Side-chain replacements in a minibinder against Hcp

The target is Hcp, a secreted protein of the type VI secretion system, from an unclassified Variovorax. Its binding site spans several strands, the end of a helix and neighboring loops, and mixes charged, polar and aromatic side chains.

Target sequence: MAASDFYVKPKGVEGESGKENHEKEIEITSWTWAVSNHSSAQSGGGSGSGKAEPADLTFTAHYGKQSPNLAQRCASGTHLDELKLTGRKAGGKQEDYIIITLEHVFITSVQVSGIQNGEVSESVSCSYKKIKFEYKVQDSTGKLSAGPEFKWDTEKGKAEN

The binder has 64 residues and faces this site with two helices.

Starting binder sequence: SKREQAKETLEFAKGRAATRKAFLDAYAAKGNLSGGEQQAQASVQENYDLSVAYIEKLERLLAQ

Folding the sequences together gives this model.
Amino acid sequence: MAASDFYVKPKGVEGESGKENHEKEIEITSWTWAVSNHSSAQSGGGSGSGKAEPADLTFTAHYGKQSPNLAQRCASGTHLDELKLTGRKAGGKQEDYIIITLEHVFITSVQVSGIQNGEVSESVSCSYKKIKFEYKVQDSTGKLSAGPEFKWDTEKGKAEN
Amino acid sequence: SKREQAKETLEFAKGRAATRKAFLDAYAAKGNLSGGEQQAQASVQENYDLSVAYIEKLERLLAQ
Repeated sequence: MAASDFYVKPKGVEGESGKENHEKEIEITSWTWAVSNHSSAQSGGGSGSGKAEPADLTFTAHYGKQSPNLAQRCASGTHLDELKLTGRKAGGKQEDYIIITLEHVFITSVQVSGIQNGEVSESVSCSYKKIKFEYKVQDSTGKLSAGPEFKWDTEKGKAEN
Repeated sequence: SKREQAKETLEFAKGRAATRKAFLDAYAAKGNLSGGEQQAQASVQENYDLSVAYIEKLERLLAQ
């Protein structure tokens, strides 16, 4: 699929990307994120209706320069101050249209898989205290402009404005 | 220090696990979940299981 390229940049962790504007980032092959809600009246000290449960952010990548560091942080329980996931559309200006910023990040799982005659890959799960999800709107000429954003603080249990 | 960071991480992980457990308990009490709710339940269950394993790992690390 050539519609988008995705990158992850954990603060203080270098990957192997040589791509313009994303040098030394991790080129990732997939990512997933979800948020769920329930309407229980017994939910803890939140201020609004229902309680959201943001999932850990998970991504997959080829094993690389970043991989020992991510595994070490997972094993030692040391956090990253920030992790940014970006997506840019193929062609055009190659500007970022999806930006996800995690703050106070914990690597909760690292799974490495290798097979004979295949590439070595890894799957990484990230928990966090805060997440911001930004989307930039593209016009008919390919130019990007500010669009909607979502912010969530897991310790407050509600969206931040 | 790394030990202080691990202690902070452990307390955060316990909080996230508690929130995830409350979510799962609410769905168990509700019953008759929709397809979308079943997907949410499975996702939160996976994250909860990872949280518990991570907490156990950090507790062993900090017990040294």

All structures here are computer models, and the effects on binding are predicted from them, not measured. Each variant is made from, and compared with, the current lead, meaning the best design so far.

Problem: Does the K2R variant lose or gain affinity relative to the starting design?

Solution: Neither gain nor loss is predicted, so Lys2 stays. At the beginning of helix 1, lysine and arginine both rest against target Thr78, and either long, positive side chain seems adequate.

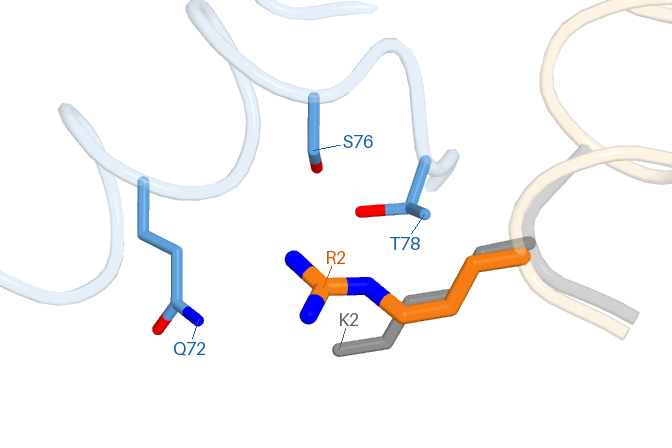
K2R near target Gln72, Ser76 and Thr78, with the old side chain gray, the new one orange and target residues blue. Here and below, any dashes link polar atoms that lie close in one sampled model; only those that persist from model to model count as bonds in the text.

Problem: Can Y54L be regarded as beneficial for engaging the target?

Solution: No, it is predicted to be inconsequential, and Tyr54 stays. Leucine gives up the tyrosine's contact from helix 2 to target Thr108, suggesting that this contact contributes little in the starting design.

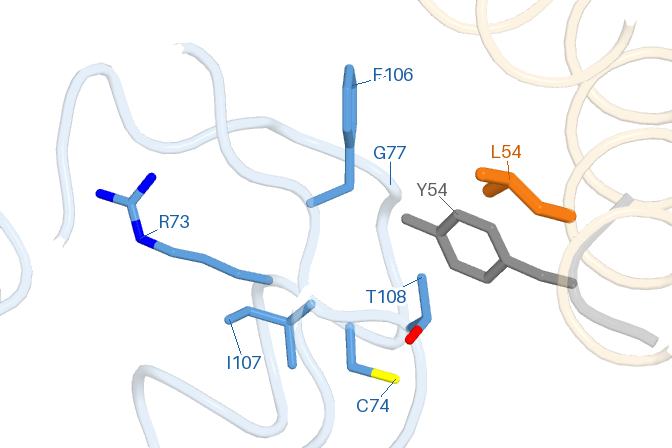
Y54L near target Cys74, Phe106, Ile107 and Thr108.

Problem: Does N47H damage the interface?

Solution: No, binding likely holds, though Asn47 is retained. On helix 2, histidine reproduces the asparagine's contact with target Ala55 and its hydrogen bond to the backbone of target Asp56, which may explain the tolerance.

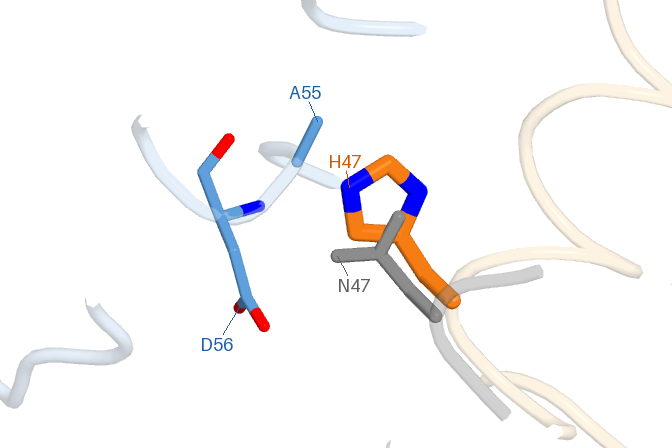
N47H beside target Ala55 and Asp56.

Problem: Does R16Y lower or raise affinity relative to the current lead?

Solution: Predicted affinity falls sharply, so Arg16 stays. From helix 1, this arginine forms a salt bridge with target Glu53, hydrogen-bonds to the target's Pro54 backbone and touches its Thr154. The variant cannot be placed reliably, so its contacts are unknown, but a neutral tyrosine cannot supply the charge pairing.

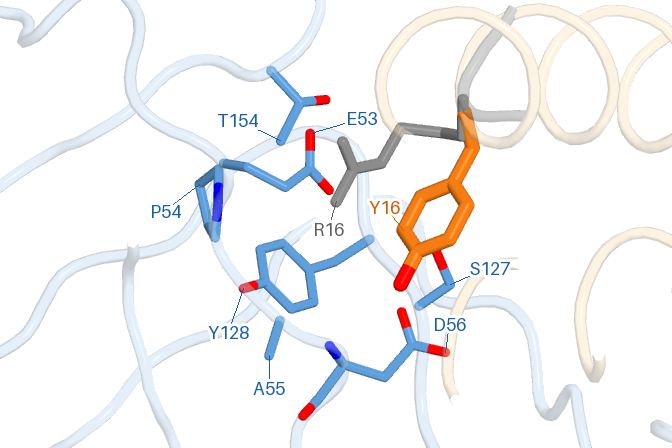
R16Y laid onto the earlier design's pose, near target Glu53, Pro54 and Thr154.

Problem: Is R16L beneficial for target engagement?

Solution: No, it is predicted to be detrimental and is dropped. Again the modelled placement is uncertain. Since both an aromatic and a smaller aliphatic side chain fare worse, losing arginine's charge and hydrogen bonding is a likelier cause than bulk alone.

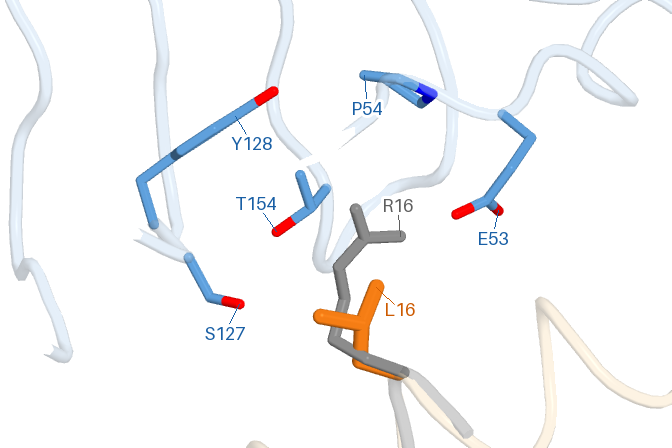
R16L near target Glu53, Pro54 and Thr154.

Problem: Does L50R harm the interface between binder and target?

Solution: No, it likely benefits binding, and this variant becomes the current lead. Leu50 on helix 2 only grazes target Ser109 and Ser125. Arginine lies against both and target Thr108, hydrogen-bonds to that Ser125 and forms a salt bridge with target Asp56. A long, positive side chain appears to suit this patch of hydroxyl and acidic groups.

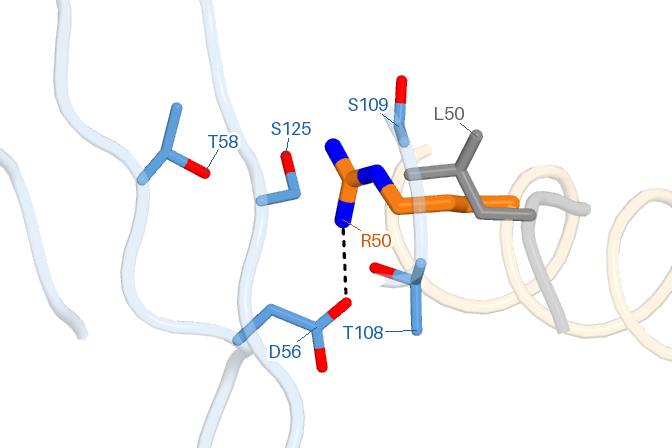
L50R among target Asp56, Thr108, Ser109 and Ser125.

Problem: Is affinity lost or gained with K57H?

Solution: A gain is predicted, and the replacement is carried forward. Lys57 on helix 2 scarcely reaches target Cys74 and Ala75, whereas histidine sits against that alanine and hydrogen-bonds to its backbone. Binder Tyr54 also trades its packing against target Ile107 for hydrogen bonds to the target backbone at Cys74 and Ile107, so part of the benefit may be indirect.

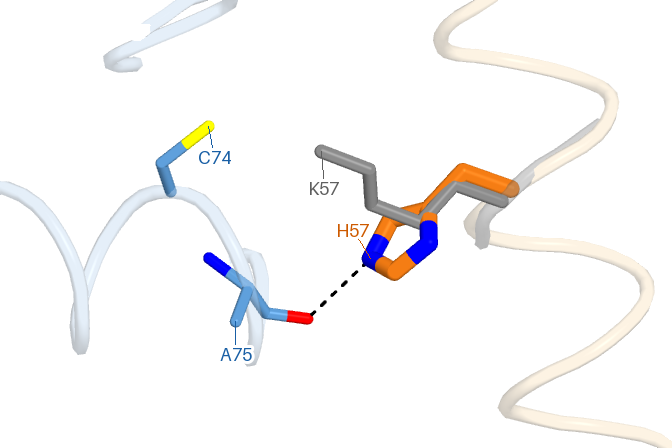
K57H beside target Cys74 and Ala75.

Problem: Can S43L be counted as helpful for binding?

Solution: No, it makes little computed difference, and Ser43 stays. This helix 2 serine brushes target Ala34 and Ala55. Leucine makes firmer contact with the latter, apparently too small an addition to matter.

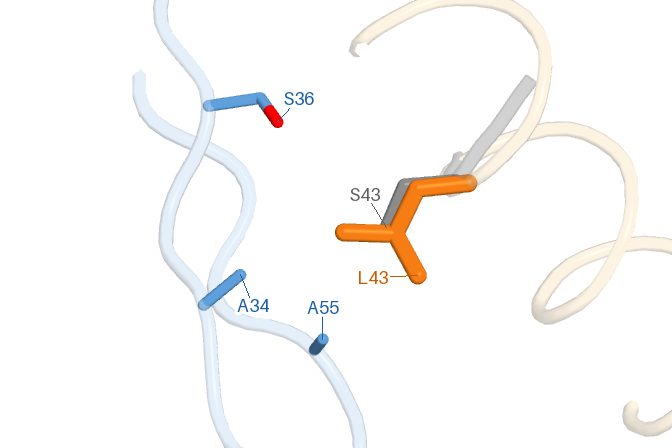
S43L near target Ala34, Ser36 and Ala55.

Problem: Does R20Q weaken the interface?

Solution: Yes, binding likely suffers, so Arg20 stays. This helix 1 arginine forms salt bridges with target Glu53 and Asp56 and hydrogen-bonds to the target's Pro54 backbone. Glutamine merely touches that Glu53, and binder Arg16 loses contact with target Thr154. The acidic patch seems to call for a positive charge, which an amide lacks.

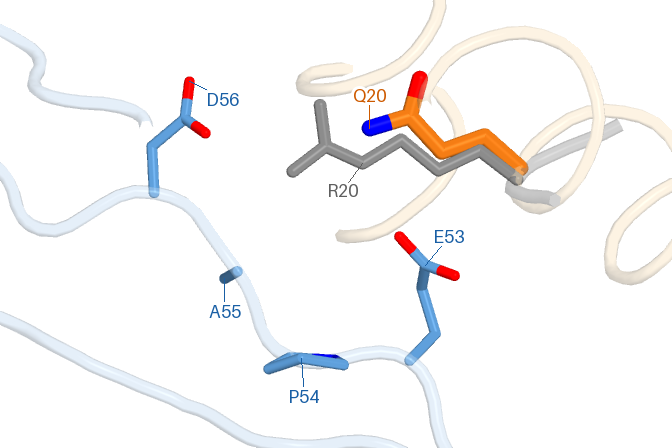
R20Q near target Glu53, Pro54 and Asp56.

Problem: Does the A40Q variant lose or gain affinity?

Solution: Neither is predicted, and Ala40 stays. Glutamine extends from helix 2 to meet target Ser36, which alanine only skims, but adds no hydrogen bond to the target.

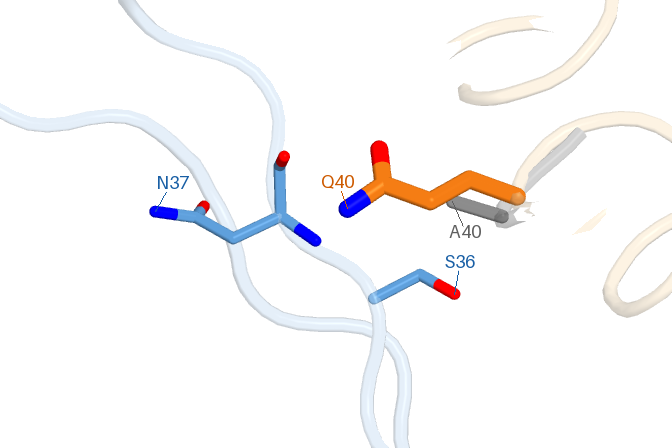
A40Q beside target Ser36 and Asn37.

Problem: Can Q5E be considered beneficial for engaging Hcp?

Solution: No, its modelled effect is negligible, and Gln5 stays. On helix 1, both residues touch target Thr78 and hydrogen-bond to the backbone and side chain of target His79. The added charge seems to offer no advantage.

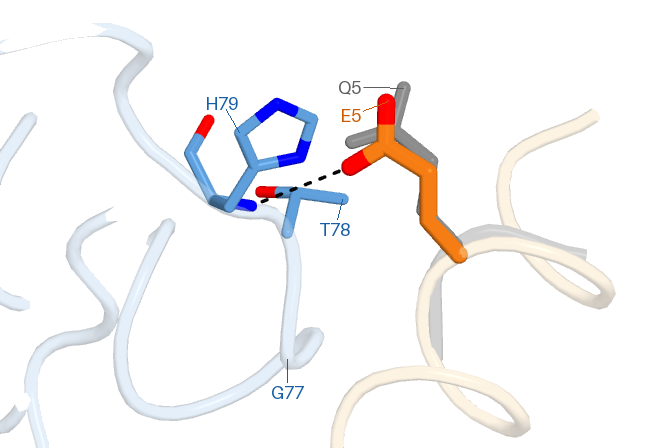
Q5E near target Gly77, Thr78 and His79.

Problem: Is the interface damaged by Y27F?

Solution: No, binding is expected to hold, and the current lead is unchanged. Removing the hydroxyl from this helix 1 tyrosine removes a hydrogen bond to the backbone of target Asn37, while the ring still meets target His38. That bond appears dispensable.

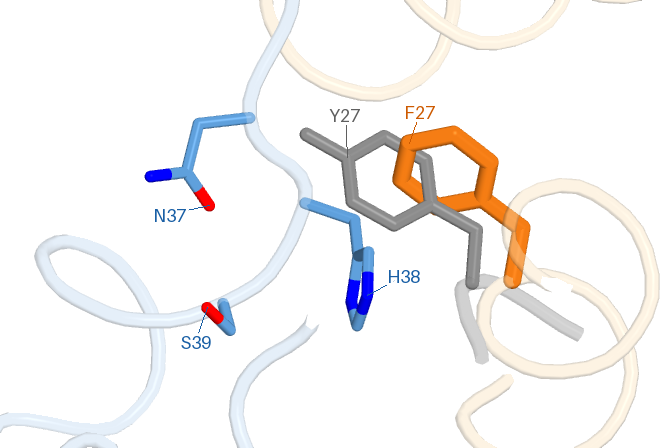
Y27F near target Asn37, His38 and Ser39.

Problem: Does affinity fall or rise with S51A?

Solution: Predicted affinity is about level, so Ser51 stays. Neither side chain at this helix 2 position keeps any lasting contact with the target.

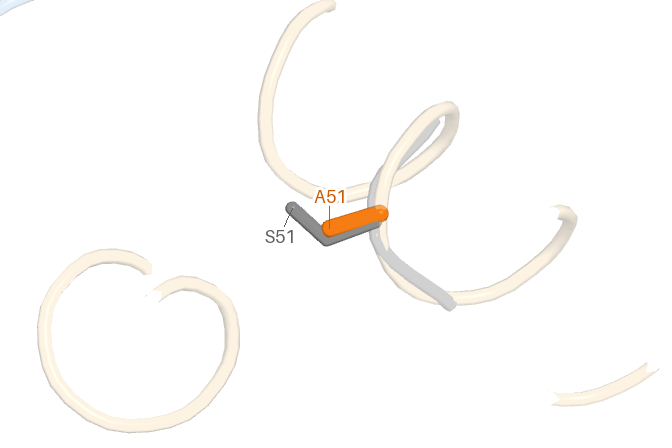
S51A, with no target residue close enough to be drawn.

Problem: Does E37V help the binder engage its target?

Solution: No, it is predicted to matter little, and Glu37 stays. Neither residue engages the target consistently from this part of helix 2. Contacts shift elsewhere, including those of binder Phe23, with no evident net effect.

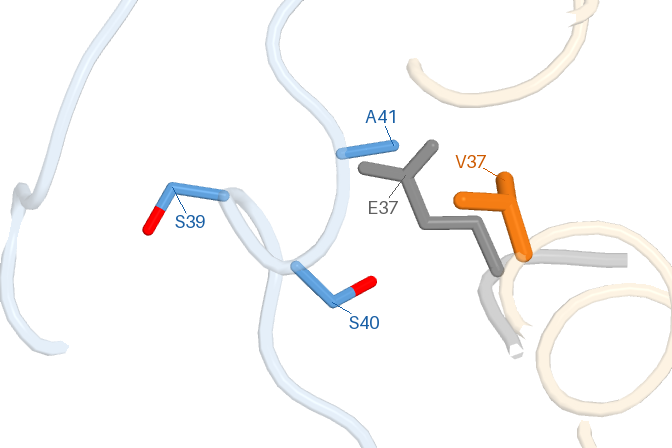
E37V near target Ser39, Ser40 and Ala41.

Problem: Does A13I impair the interface?

Solution: No, binding likely improves, and Ile13 joins the current lead. Ala13 on helix 1 makes no persistent target contact, and isoleucine only brushes target Thr108 and Ser127. These contacts do not explain the gain, although the larger hydrophobic side chain might fill spare space or steady the binder's helices.

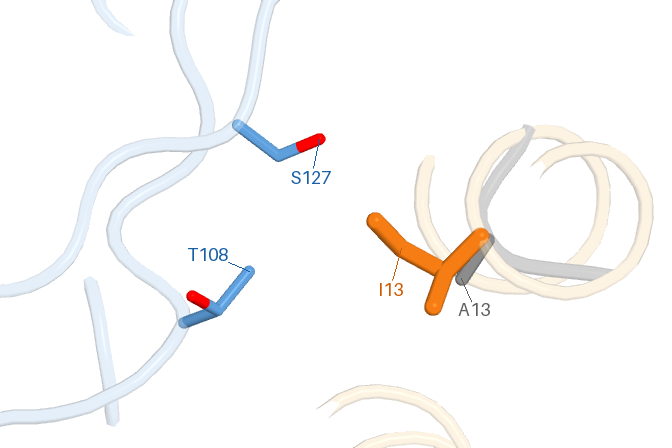
A13I near target Thr108 and Ser127.

Problem: Does Y27T cost or add affinity relative to the current lead?

Solution: Neither, by prediction, so Tyr27 stays. Threonine loses the hydrogen bond to target Asn37 but still touches target His38, and binder Lys30 now meets target Ser40. An aromatic ring seems unnecessary here.

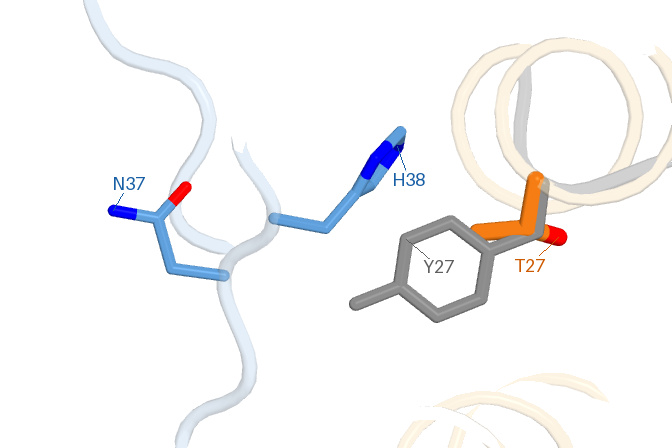
Y27T beside target Asn37 and His38.

Problem: Can T9F be regarded as beneficial for binding?

Solution: No, it is predicted to be strongly detrimental, and Thr9 stays. This helix 1 threonine hydrogen-bonds to the backbone of target Gly77 and rests against target Phe106. Phenylalanine touches target Phe106 and Thr108 but cannot make that bond. Binder Tyr54 also shifts a backbone hydrogen bond from target Ile107 to Gly77, and binder Glu8 gains a salt bridge with target Lys129. The lost threonine bond or the ring's bulk probably outweighs the new contacts.

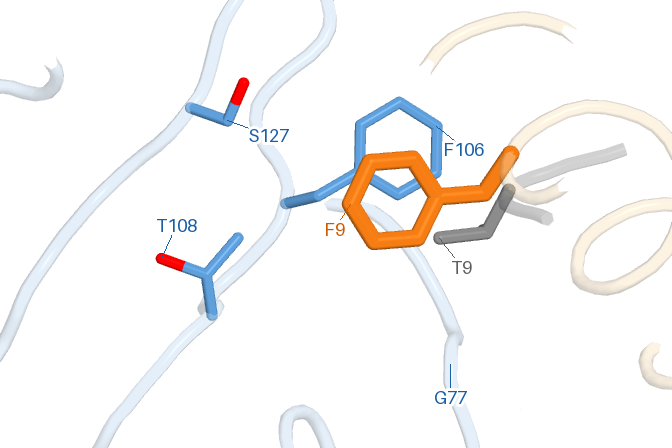
T9F among target Gly77, Phe106, Thr108 and Ser127.

The best design overall is A13I+L50R+K57H. It is predicted to bind far better than the starting design, and its interface is modelled with confidence.

Final binder sequence: SKREQAKETLEFIKGRAATRKAFLDAYAAKGNLSGGEQQAQASVQENYDRSVAYIEHLERLLAQ

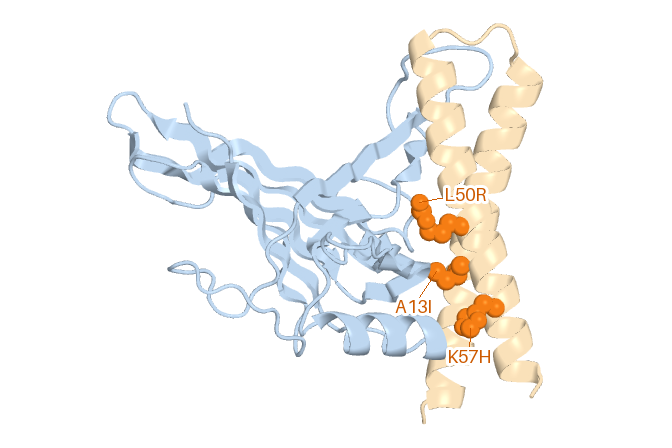
The whole final complex, with the target pale blue, the binder pale orange and the side chains that differ from the start as orange spheres.

The predictions favor positive side chains facing the target's acidic Glu53 and Asp56, supplied by binder Arg16, Arg20 and Arg50. They also favor a small hydrogen-bonding residue at binder position 9 beside target Gly77, histidine at binder position 57 against target Ala75 and, for less clear reasons, isoleucine over alanine at binder position 13.

Aromatic residues extend the modelled interface: binder Phe12 lies against target Phe106 and Tyr128, and binder Phe23 against the target stretch from Ser36 to His38, though no variant tests either. Binder positions 2, 5, 27, 37, 40, 43, 47, 51 and 54 tolerate the replacements tried, but Tyr54 is tested only before it acquires its hydrogen bonds to the target backbone. The changes to avoid, according to the predictions, are neutral replacements for binder Arg16 or Arg20 and a bulky ring in place of binder Thr9.